A nanobody against a DUF1292 domain-containing protein

The most distinctive residue in this binding site is a tryptophan, a broad aromatic side chain carried on a strand, with glutamates and arginines around it. It belongs to the target, a DUF1292 domain-containing protein from Bacillaceae. The binder is a nanobody, a single antibody domain that meets its target mainly through three loops: CDR1, CDR2 and CDR3. Structures and outcomes alike are computed: a structure prediction model's view of the interface, not a laboratory assay, settles every answer. Residues are numbered sequentially along each chain shown.

Target sequence: MVKNQIEQLMREPEQELEFWREEDQQRELVRMRYVPQGEGGYFQVTYLDEEEGIIGSQVLDEVEDAERFLQKNQPAI
Starting nanobody: EVQLVESGGGLVQAGESLRLSCAASGSNVGIESAGWYRQPPGKQREGVAAIAPDGSTRYAESVKGRFAISKANAKNTVYLQMNSLRPEDTAVYYCKVVINLFVYWGQGTQVTVSS

Predicted complex (target, then binder):
């Protein structure tokens, strides 16, 4: 499932993933998209507060890093 | 393929109400979270209302008490009830839904509130 989501982001860079995560009883919005660059690209992670103000960002260069990130951070379903 | 159909916009007088709908089709997975955004003439898109996976809701200060977001899971549809409309609510309204973590945007529906 996570591998398929990462592959889709790479295939369709206009799409993004979004989910909430909770830390210390506060909720953050997390968005991830793929940014093509030359023959490769990277994954841009954006952290937002509940008012959708940007509070941080992170770049993940490798597919494995993006997969690990989703596995650790997405909410249980 | 997920498709969103927005409806319910139009021209109304100040003080009247409208109900926007955003129906998702093409997915066996239901809507996890959703939101409504608007872009007033000549301005950037801004958030209006959101509903989280646990059902909790949030609103922009300018619409609190007048607008209500809701979700009908059986119909895979999100609603925005807009009461006591004001000319400053005039905008193109967009729904956003999250399904299987992917974000989908509607095409936008015009709401015009005359004084």
């Amino acid at each position: 499932m996570v591998k398929n989501q990462i592959e889709q982001l790479m295939r369709e860079p206009e799409q993004e993933l979004e989910f909430w995560r909770e830390e210390d009883q506060q909720r953050e919005l997390v968005r991830m998209r793929y940014v093509p660059q030359g023959e490769g690209g990277y994954f841009q992670v954006t952290y937002l507060d509940e008012e959708e103000g940007i509070i941080g960002s992170q770049v993940l260069d490798e597919v494995e890093d993006a997969e690990r990130f989703l596995q650790k951070n997405q909410p249980a379903i | 393929e997920v498709q969103l159909v927005e409806s319910g916009g139009g021209l109304v007088q100040a003080g009247e109400s409208l109900r926007l709908s955003c129906a998702a089709s093409g997915s066996n997975v239901g809507i996890e979270s959703a939101g409504w955004y608007r872009q007033p003439p000549g301005k950037q898109r801004e958030g209006v209302a959101a509903i989280a996976p646990d059902g909790s809701t949030r609103y922009a200060e300018s619409v609190k008490g007048r607008f209500a977001i809701s979700k009908a899971n059986a119909k895979n549809t999100v609603y925005l009830q807009m009461n006591s409309l004001r000319p400053e609510d005039t905008a193109v309204y967009y729904c956003k839904v999250v399904i299987n973590l992917f974000v989908y945007w509607g095409q936008g529906t015009q709401v015009t509130v005359s004084s």

The tryptophan is the target's W20. In the modelled starting complex, the binder's P53 in CDR2 rests against it. Close by, D54 forms a salt bridge with the target's R27, S56 hydrogen-bonds to R27, and R58 hydrogen-bonds to the backbone of E50. In CDR3, K96 pairs with the target's E18 and E52, L101 and F102 cover a largely nonpolar patch that includes L9, L17 and F19, and V103 pairs backbone to backbone with E16. This nanobody is the first running best. A mutant replaces it only if it is predicted to bind better.

What is the net effect on binding when the running best is altered to give the D54N/N100R variant, with one mutation in CDR2 and one in CDR3?

No net effect is predicted, so neither mutation is carried forward. D54 had a salt bridge with the target's R27, while uncharged N54 makes no lasting contact. N100 had a backbone hydrogen bond to Q5, and R100 only grazes Q5 and I77. Nearby, L101 trades L17 for P75. Perhaps the lost contacts contribute little here; the model doesn't separate the two mutations.

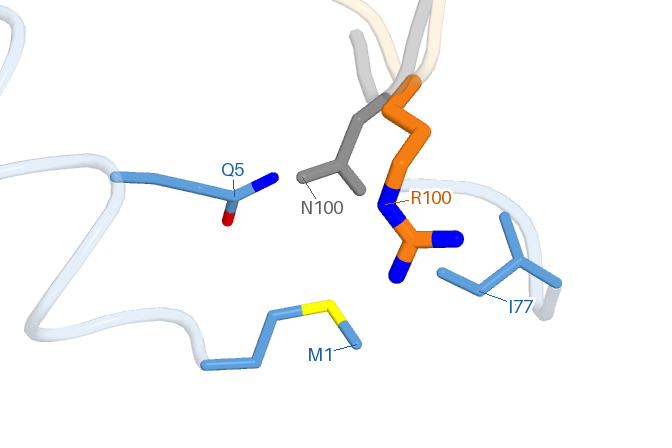
Close-up of N100R beside the target's M1, Q5 and I77, with the old side chain gray, the new one orange and the target blue. Throughout, dashed lines are the polar contacts of just the one model drawn; the description keeps to bonds found in a majority of the models.

I'm tempted to drop S56K/R58D/L101F from the panel, two mutations in CDR2 and one in CDR3. Would that mean missing a better binder?

No, it is predicted to bind about the same, and the starting design remains the running best. S56 gave up a hydrogen bond to R27; K56 sits near that like-charged arginine but gains a salt bridge with E50. D58 only skims E50, where R58 had bonded to its backbone. F101 keeps the backbone pairing with E18 and the contacts with F19 and Q74, swapping L17 for P75 and I77. N100 loses its bond to Q5. The new salt bridge may offset some of the losses.

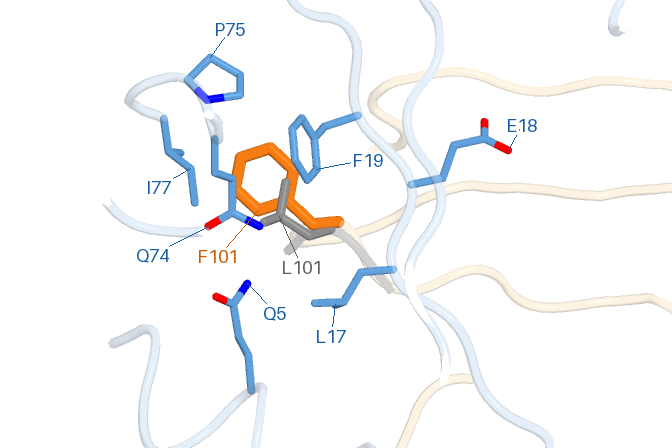
Close-up of L101F with the target's Q5, L17, E18, F19, Q74, P75 and I77.

Tell me whether S33I/R58G, one mutation in CDR1 and one in CDR2, affects how the binder binds the target.

It seems to: binding is predicted to weaken, and the running best stands. S33 had only brushed E18, and I33 now rests on W20. R58 had contacted E50 and bonded to its backbone, whereas G58 has no side chain to reach the target. That loss may outweigh the gain at W20, but R58D also gave up the bond without a net penalty, so R58G can't be blamed with confidence.

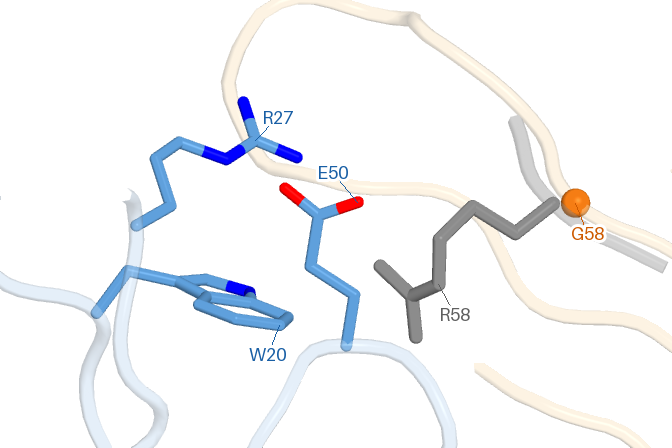
Close-up of R58G with the target's W20, R27 and E50.

Suppose someone swapped in E32V/R58Y/F102L, one mutation in each CDR. Would that be an upgrade for binding?

Yes, a large upgrade is predicted, and all three mutations are carried forward. E32 touched nothing, while V32 lies against the target's A76 and I77. Y58 gives up the bond to E50's backbone but covers both E50 and W20. L102 keeps Q5, Q8, Q15 and L17 and lets go of L9. Around them, A52 now meets W20, P53 reaches A76, and L101 exchanges F19 for P75. Uncharged side chains probably suit this nonpolar surface better, though no single mutation can claim the gain.

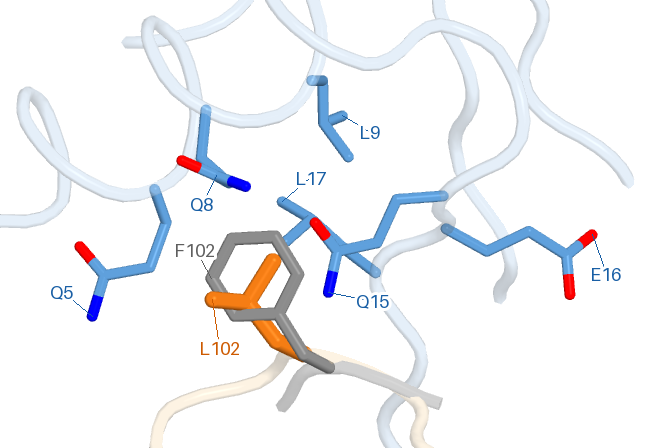
Close-up of F102L with the target's Q5, Q8, L9, Q15, E16 and L17.

Assess whether S56L/L102Q, a CDR2 and a CDR3 mutation on the new running best, damages binding to the target.

It does; binding is predicted to suffer badly, and neither mutation is kept. In the running best, S56 merely brushes R27, while L102 rests on Q5, Q8, Q15 and L17. The model can't place either new side chain reliably, so there are no new contacts to read. A likely factor is that polar glutamine is a poorer partner than leucine for L17.

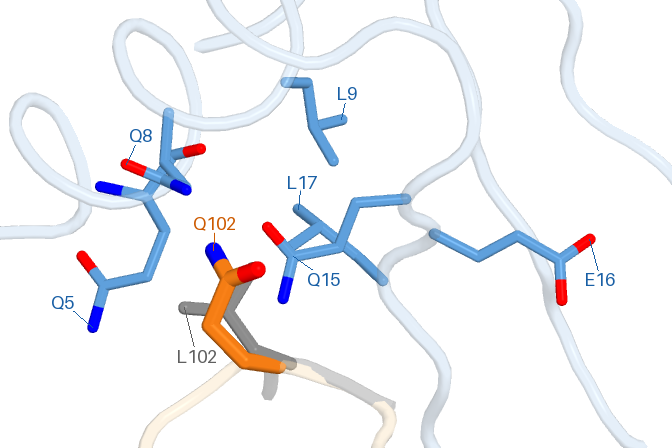
Close-up of L102Q, laid onto the earlier design's pose, with the target's Q5, Q8, L9, Q15, E16 and L17.

What is the expected affinity change for the S33G/L102R/Y104R variant, with one mutation in CDR1 and two in CDR3?

A large decrease is expected, so the running best is unchanged. S33 lightly touches E18 and W20, Y104 lightly touches Q15, and L102 makes the fuller contact, including L17. None of the replacements has a trustworthy position. Putting a charged arginine where leucine met L17 may be part of the trouble.

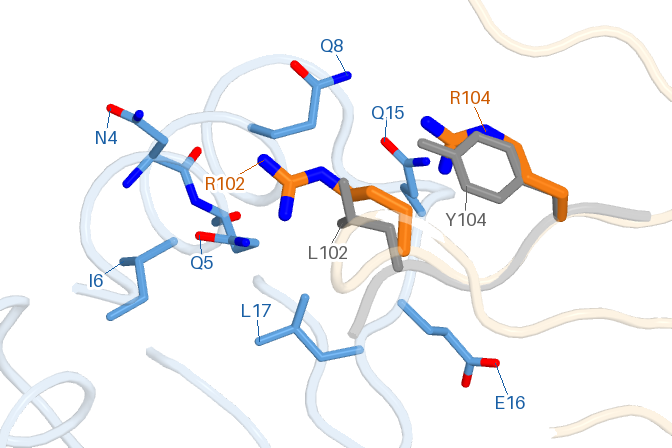
Close-up of L102R and Y104R, laid onto the earlier design's pose, with the target's N4, Q5, I6, Q8, Q15, E16 and L17.

What is the net effect on binding when the running best is altered to give the A52L/P53L/L102Y variant, two mutations in CDR2 and one in CDR3?

A large net loss in binding is predicted, and nothing is carried forward. A52 and P53 both rest on W20, with P53 also reaching A76, and L102 covers Q5, Q8, Q15 and L17. The mutant's own contacts are too uncertain to describe. Leucine is nonpolar too, so polarity can't explain A52L; its greater size might.

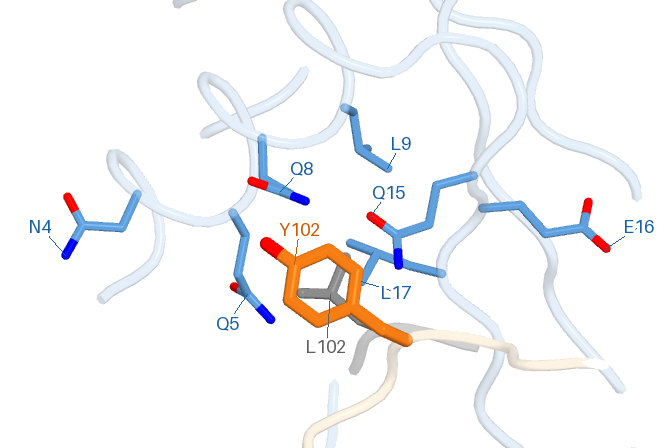
Close-up of L102Y with the target's N4, Q5, Q8, L9, Q15, E16 and L17.

I'm tempted to drop A50P/V103R from the panel, a CDR2 and a CDR3 mutation. Would that mean missing a better binder?

No, drop it; binding is predicted to decline sharply, and the running best holds. A50 just touches W20. V103 does more, pairing backbone to backbone with E16 and lying against E16 and E18. The model settles on no position for either replacement. An arginine could in principle suit those glutamates, so charge offers no ready explanation, and the cause stays open.

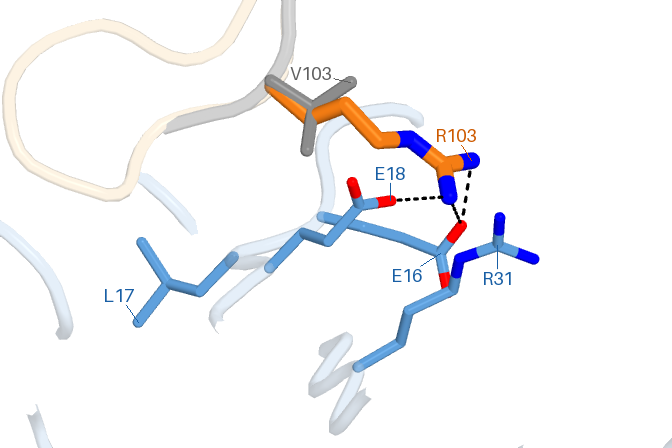
Close-up of V103R with the target's E16, L17, E18 and R31.

Tell me whether D54L/Y58V, two mutations in CDR2, affects how the binder binds the target.

It seems to: binding is predicted to weaken, and neither mutation is kept. D54 had a salt bridge with R27, and L54 makes no lasting contact. V58 stays on E50 but leaves W20. S56 picks up a hydrogen bond to R27, while V32 and P53 both lose A76. Leucine cannot pair with arginine's charge, which may matter, although D54N lost the same salt bridge in the starting design without a net penalty.

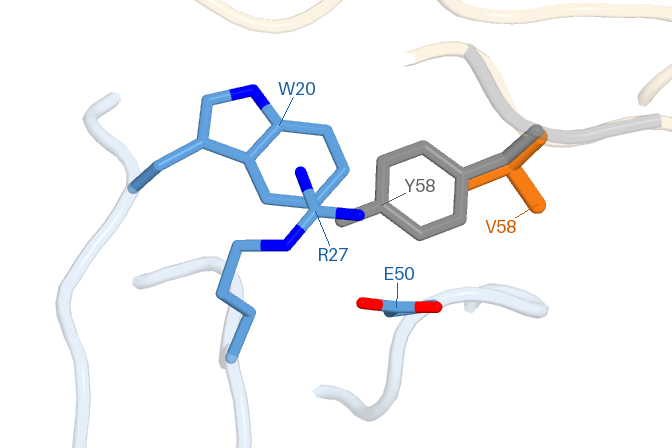
Close-up of Y58V with the target's W20, R27 and E50.

Suppose someone swapped in V32N/K96E/Y104F, one mutation in CDR1 and two in CDR3. Would that be an upgrade for binding?

No, a steep downgrade is predicted, and the running best stays put. V32 lies on A76 and I77, K96 forms a salt bridge with E18 despite having R31 nearby, and Y104 only skims Q15. The new side chains have no dependable placement. K96E reverses the charge facing E18, so attraction probably becomes repulsion, though the other two mutations may contribute.

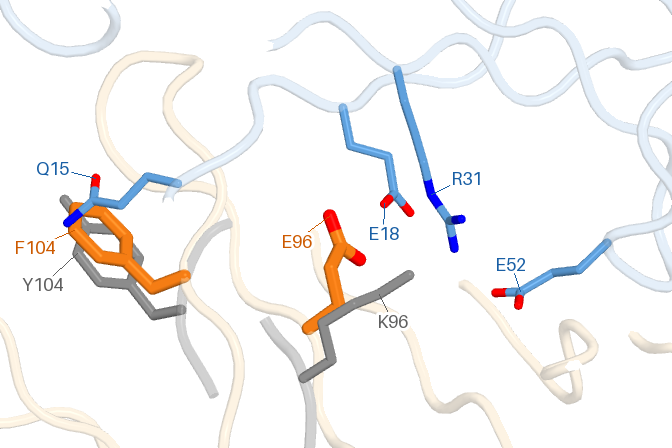
Close-up of K96E and Y104F with the target's Q15, E18, R31 and E52.

Assess whether I51V/Y104R, a CDR2 and a CDR3 mutation, damages binding to the target.

It does; binding is predicted to suffer greatly, and neither mutation is kept. Yet both original residues have only light contacts, I51 with W20 and Y104 with Q15, and the model gives no reliable view of their replacements. Isoleucine to valine is a mild change, which makes Y104R the likelier culprit, but the contacts don't account for so large a drop.

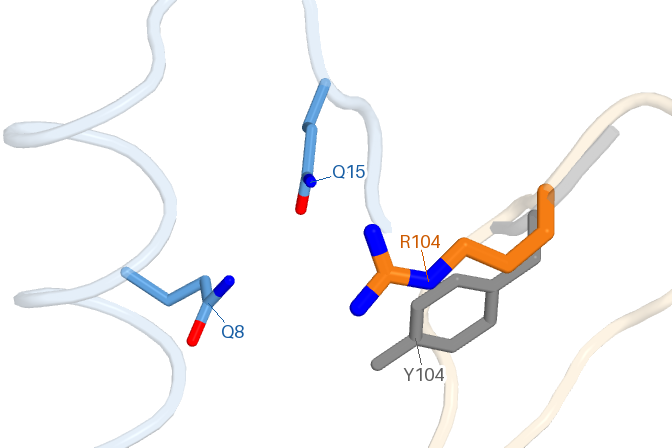
Close-up of Y104R with the target's Q8 and Q15.

What is the expected affinity change for the S56T/Y58V variant, with both mutations in CDR2?

An increase is expected, and both mutations join the running best. S56 had only grazed R27, while T56 hydrogen-bonds to it. V58 keeps E50 and gives up W20, which A50 now contacts instead. The new bond to R27 is a plausible source of the gain. Y58V also appeared in the weaker D54L/Y58V mutant, so valine here is compatible with better binding, and suspicion in that earlier pair shifts towards D54L.

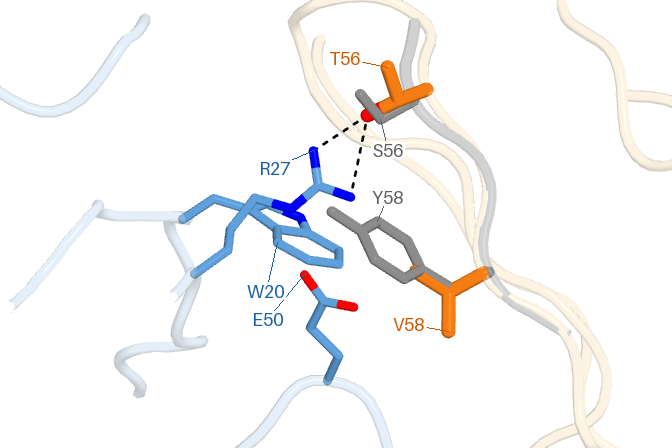
Close-up of S56T and Y58V with the target's W20, R27 and E50.

What is the net effect on binding when the running best is altered to give the V32Q/S33G/L102F variant, two mutations in CDR1 and one in CDR3?

A large net loss in binding is predicted, so the running best is unchanged. Q32 drops V32's contacts with A76 and I77, and G33 loses S33's light touch on E18 and W20. F102 actually gains, adding L9 and Q15 to Q5, Q8 and L17. K96 also gains E52, and L101 gains F19 and Q74. Against that, A50 leaves W20, P53 leaves A76 and N100 loses its bond to Q5. Polar glutamine probably suits A76 and I77 poorly, and the added contacts don't make up the difference.

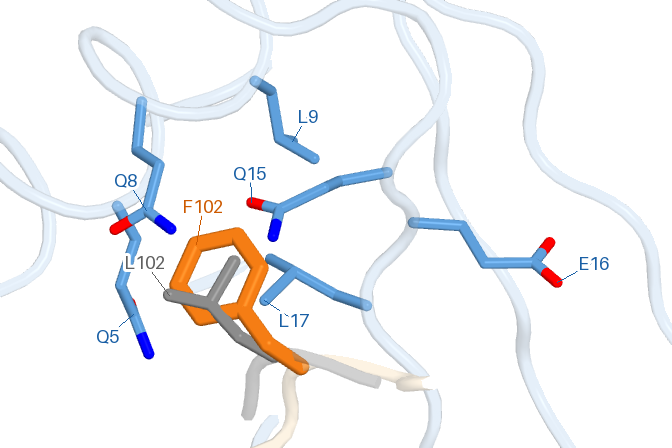
Close-up of L102F with the target's Q5, Q8, L9, Q15, E16 and L17.

I'm tempted to drop S33R/L102Y/Y104V from the panel, one mutation in CDR1 and two in CDR3. Would that mean missing a better binder?

No, drop it; binding is predicted to decline steeply, and none of the three is kept. S33 brushes E18 and W20, L102 rests on Q5, Q8 and L17, and Y104 touches Q15 lightly. The replacements can't be placed with confidence. Arginine's charge might have suited E18, so bulk at 33 or 102 is a more likely problem than charge.

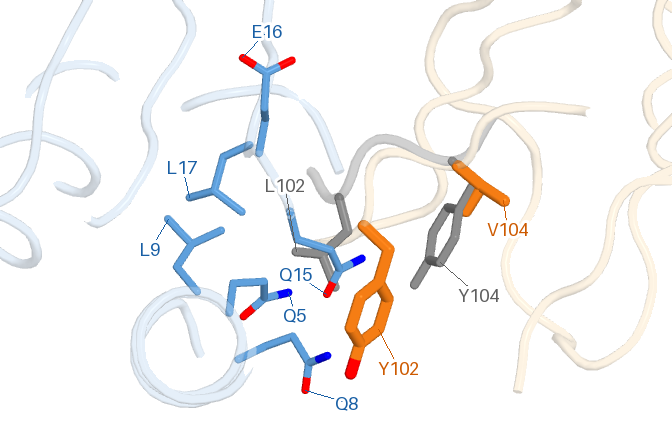
Close-up of L102Y and Y104V, laid onto the earlier design's pose, with the target's Q5, Q8, L9, Q15, E16 and L17.

Tell me whether S33N/Y104F, a CDR1 and a CDR3 mutation, affects how the binder binds the target.

It seems to: binding is predicted to weaken severely, and the running best holds. On paper N33 improves on S33, with a hydrogen bond to E18 and contact with W20, and K96 gains E52. But F104 loses the touch on Q15, V32 and P53 both leave A76, and A50 leaves W20. Those nonpolar losses may outweigh the polar gains.

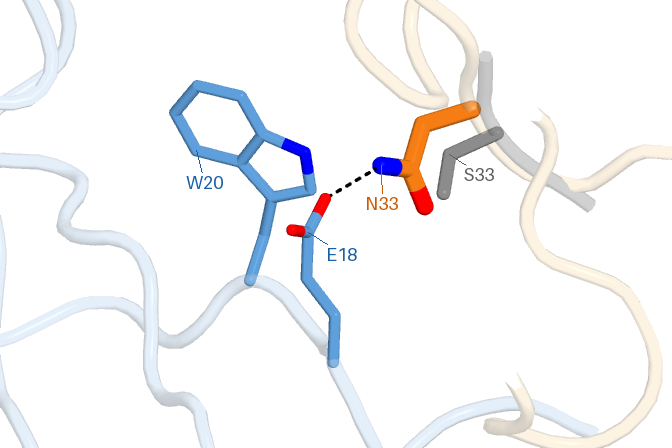
Close-up of S33N with the target's E18 and W20.

Suppose someone swapped in V32Y/P53W/V98Y, one mutation in each CDR. Would that be an upgrade for binding?

No, a large downgrade is predicted, and nothing is carried forward. V32 lies on A76 and I77, P53 on W20 and A76, and V98 on E18. All three gain a large aromatic ring, and the model finds no firm position for any of them. Aromatic side chains might seem natural partners for W20, so excess bulk is the simpler suspicion.

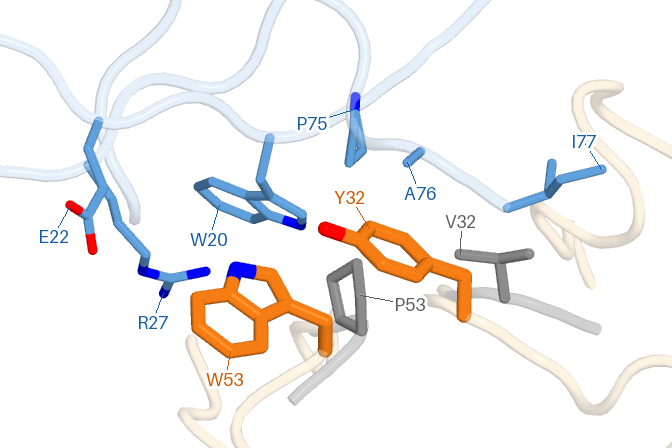
Close-up of V32Y and P53W with the target's W20, E22, R27, P75, A76 and I77.

Assess whether A52I/Y104L, a CDR2 and a CDR3 mutation, damages binding to the target.

It does; binding is predicted to suffer heavily, and the running best remains. A52 rests on W20 and Y104 barely meets Q15, while neither new side chain has a clear position. Isoleucine is nonpolar like alanine but larger, so size may again be the difficulty, with Y104L an equally possible cause.

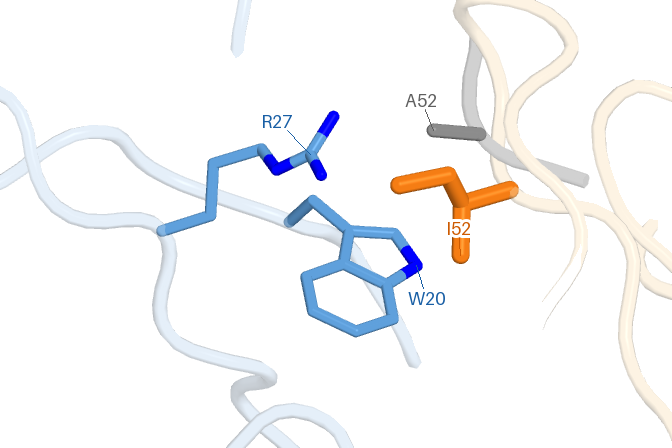
Close-up of A52I with the target's W20 and R27.

What is the expected affinity change for the S33P/L102F variant, with one mutation in CDR1 and one in CDR3?

A large decrease is expected, and neither mutation is kept. S33 has its light contacts with E18 and W20, and L102 covers Q5, Q8 and L17; the mutant's contacts can't be read. Phenylalanine was the starting residue at 102, so it isn't inherently unworkable, but it may be too bulky in the present setting. Proline's rigidity could also disturb CDR1.

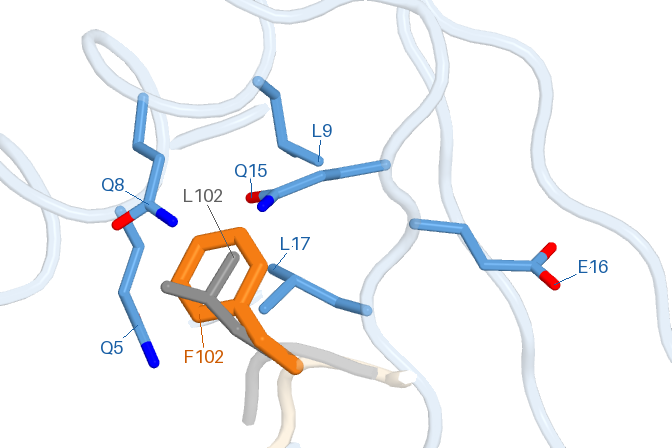
Close-up of L102F with the target's Q5, Q8, L9, Q15, E16 and L17.

The overall best is therefore the S56T/Y58V mutant built on E32V/R58Y/F102L. Relative to the start it carries E32V, S56T, R58V and F102L. It is predicted to bind far better than the starting design, with moderate confidence in the modelled interface.

Final nanobody: EVQLVESGGGLVQAGESLRLSCAASGSNVGIVSAGWYRQPPGKQREGVAAIAPDGTTVYAESVKGRFAISKANAKNTVYLQMNSLRPEDTAVYYCKVVINLLVYWGQGTQVTVSS

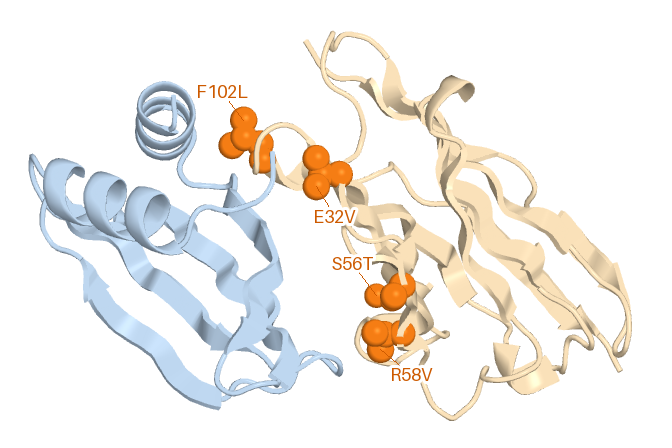
The whole final complex, with the target pale blue, the binder pale orange and the side chains that differ from the start shown as orange spheres.

What does this target want from a binder? Around W20 and A76, the predictions favor compact, nonpolar side chains: A50, A52 and P53 in CDR2, with V32 in CDR1 covering A76 and I77. Larger replacements at 52 and 53, and asparagine, glutamine or tyrosine at 32, appeared only in mutants predicted to be much weaker, though always alongside other mutations.

For R27, the favored partners are an acid at D54 and a small hydroxyl side chain at T56. Leucine at either position came with a loss, while D54N was tolerated in the starting design. V58 suits the spot beside E50, and glycine there is best avoided.

In CDR3, a positive K96 should face the acidic E18. L102 fits against Q5, Q8 and L17, and glutamine, arginine, tyrosine and phenylalanine all fared badly there once leucine was in place. L101 and V103 add backbone pairing with E18 and E16; L101F made no net difference, while V103R came with a large loss.

Finally, leave S33 and Y104 alone. They touch the target only lightly, yet every mutant that changed either one was predicted to bind worse. Since those changes always came in company, this is a strong hint, not proof.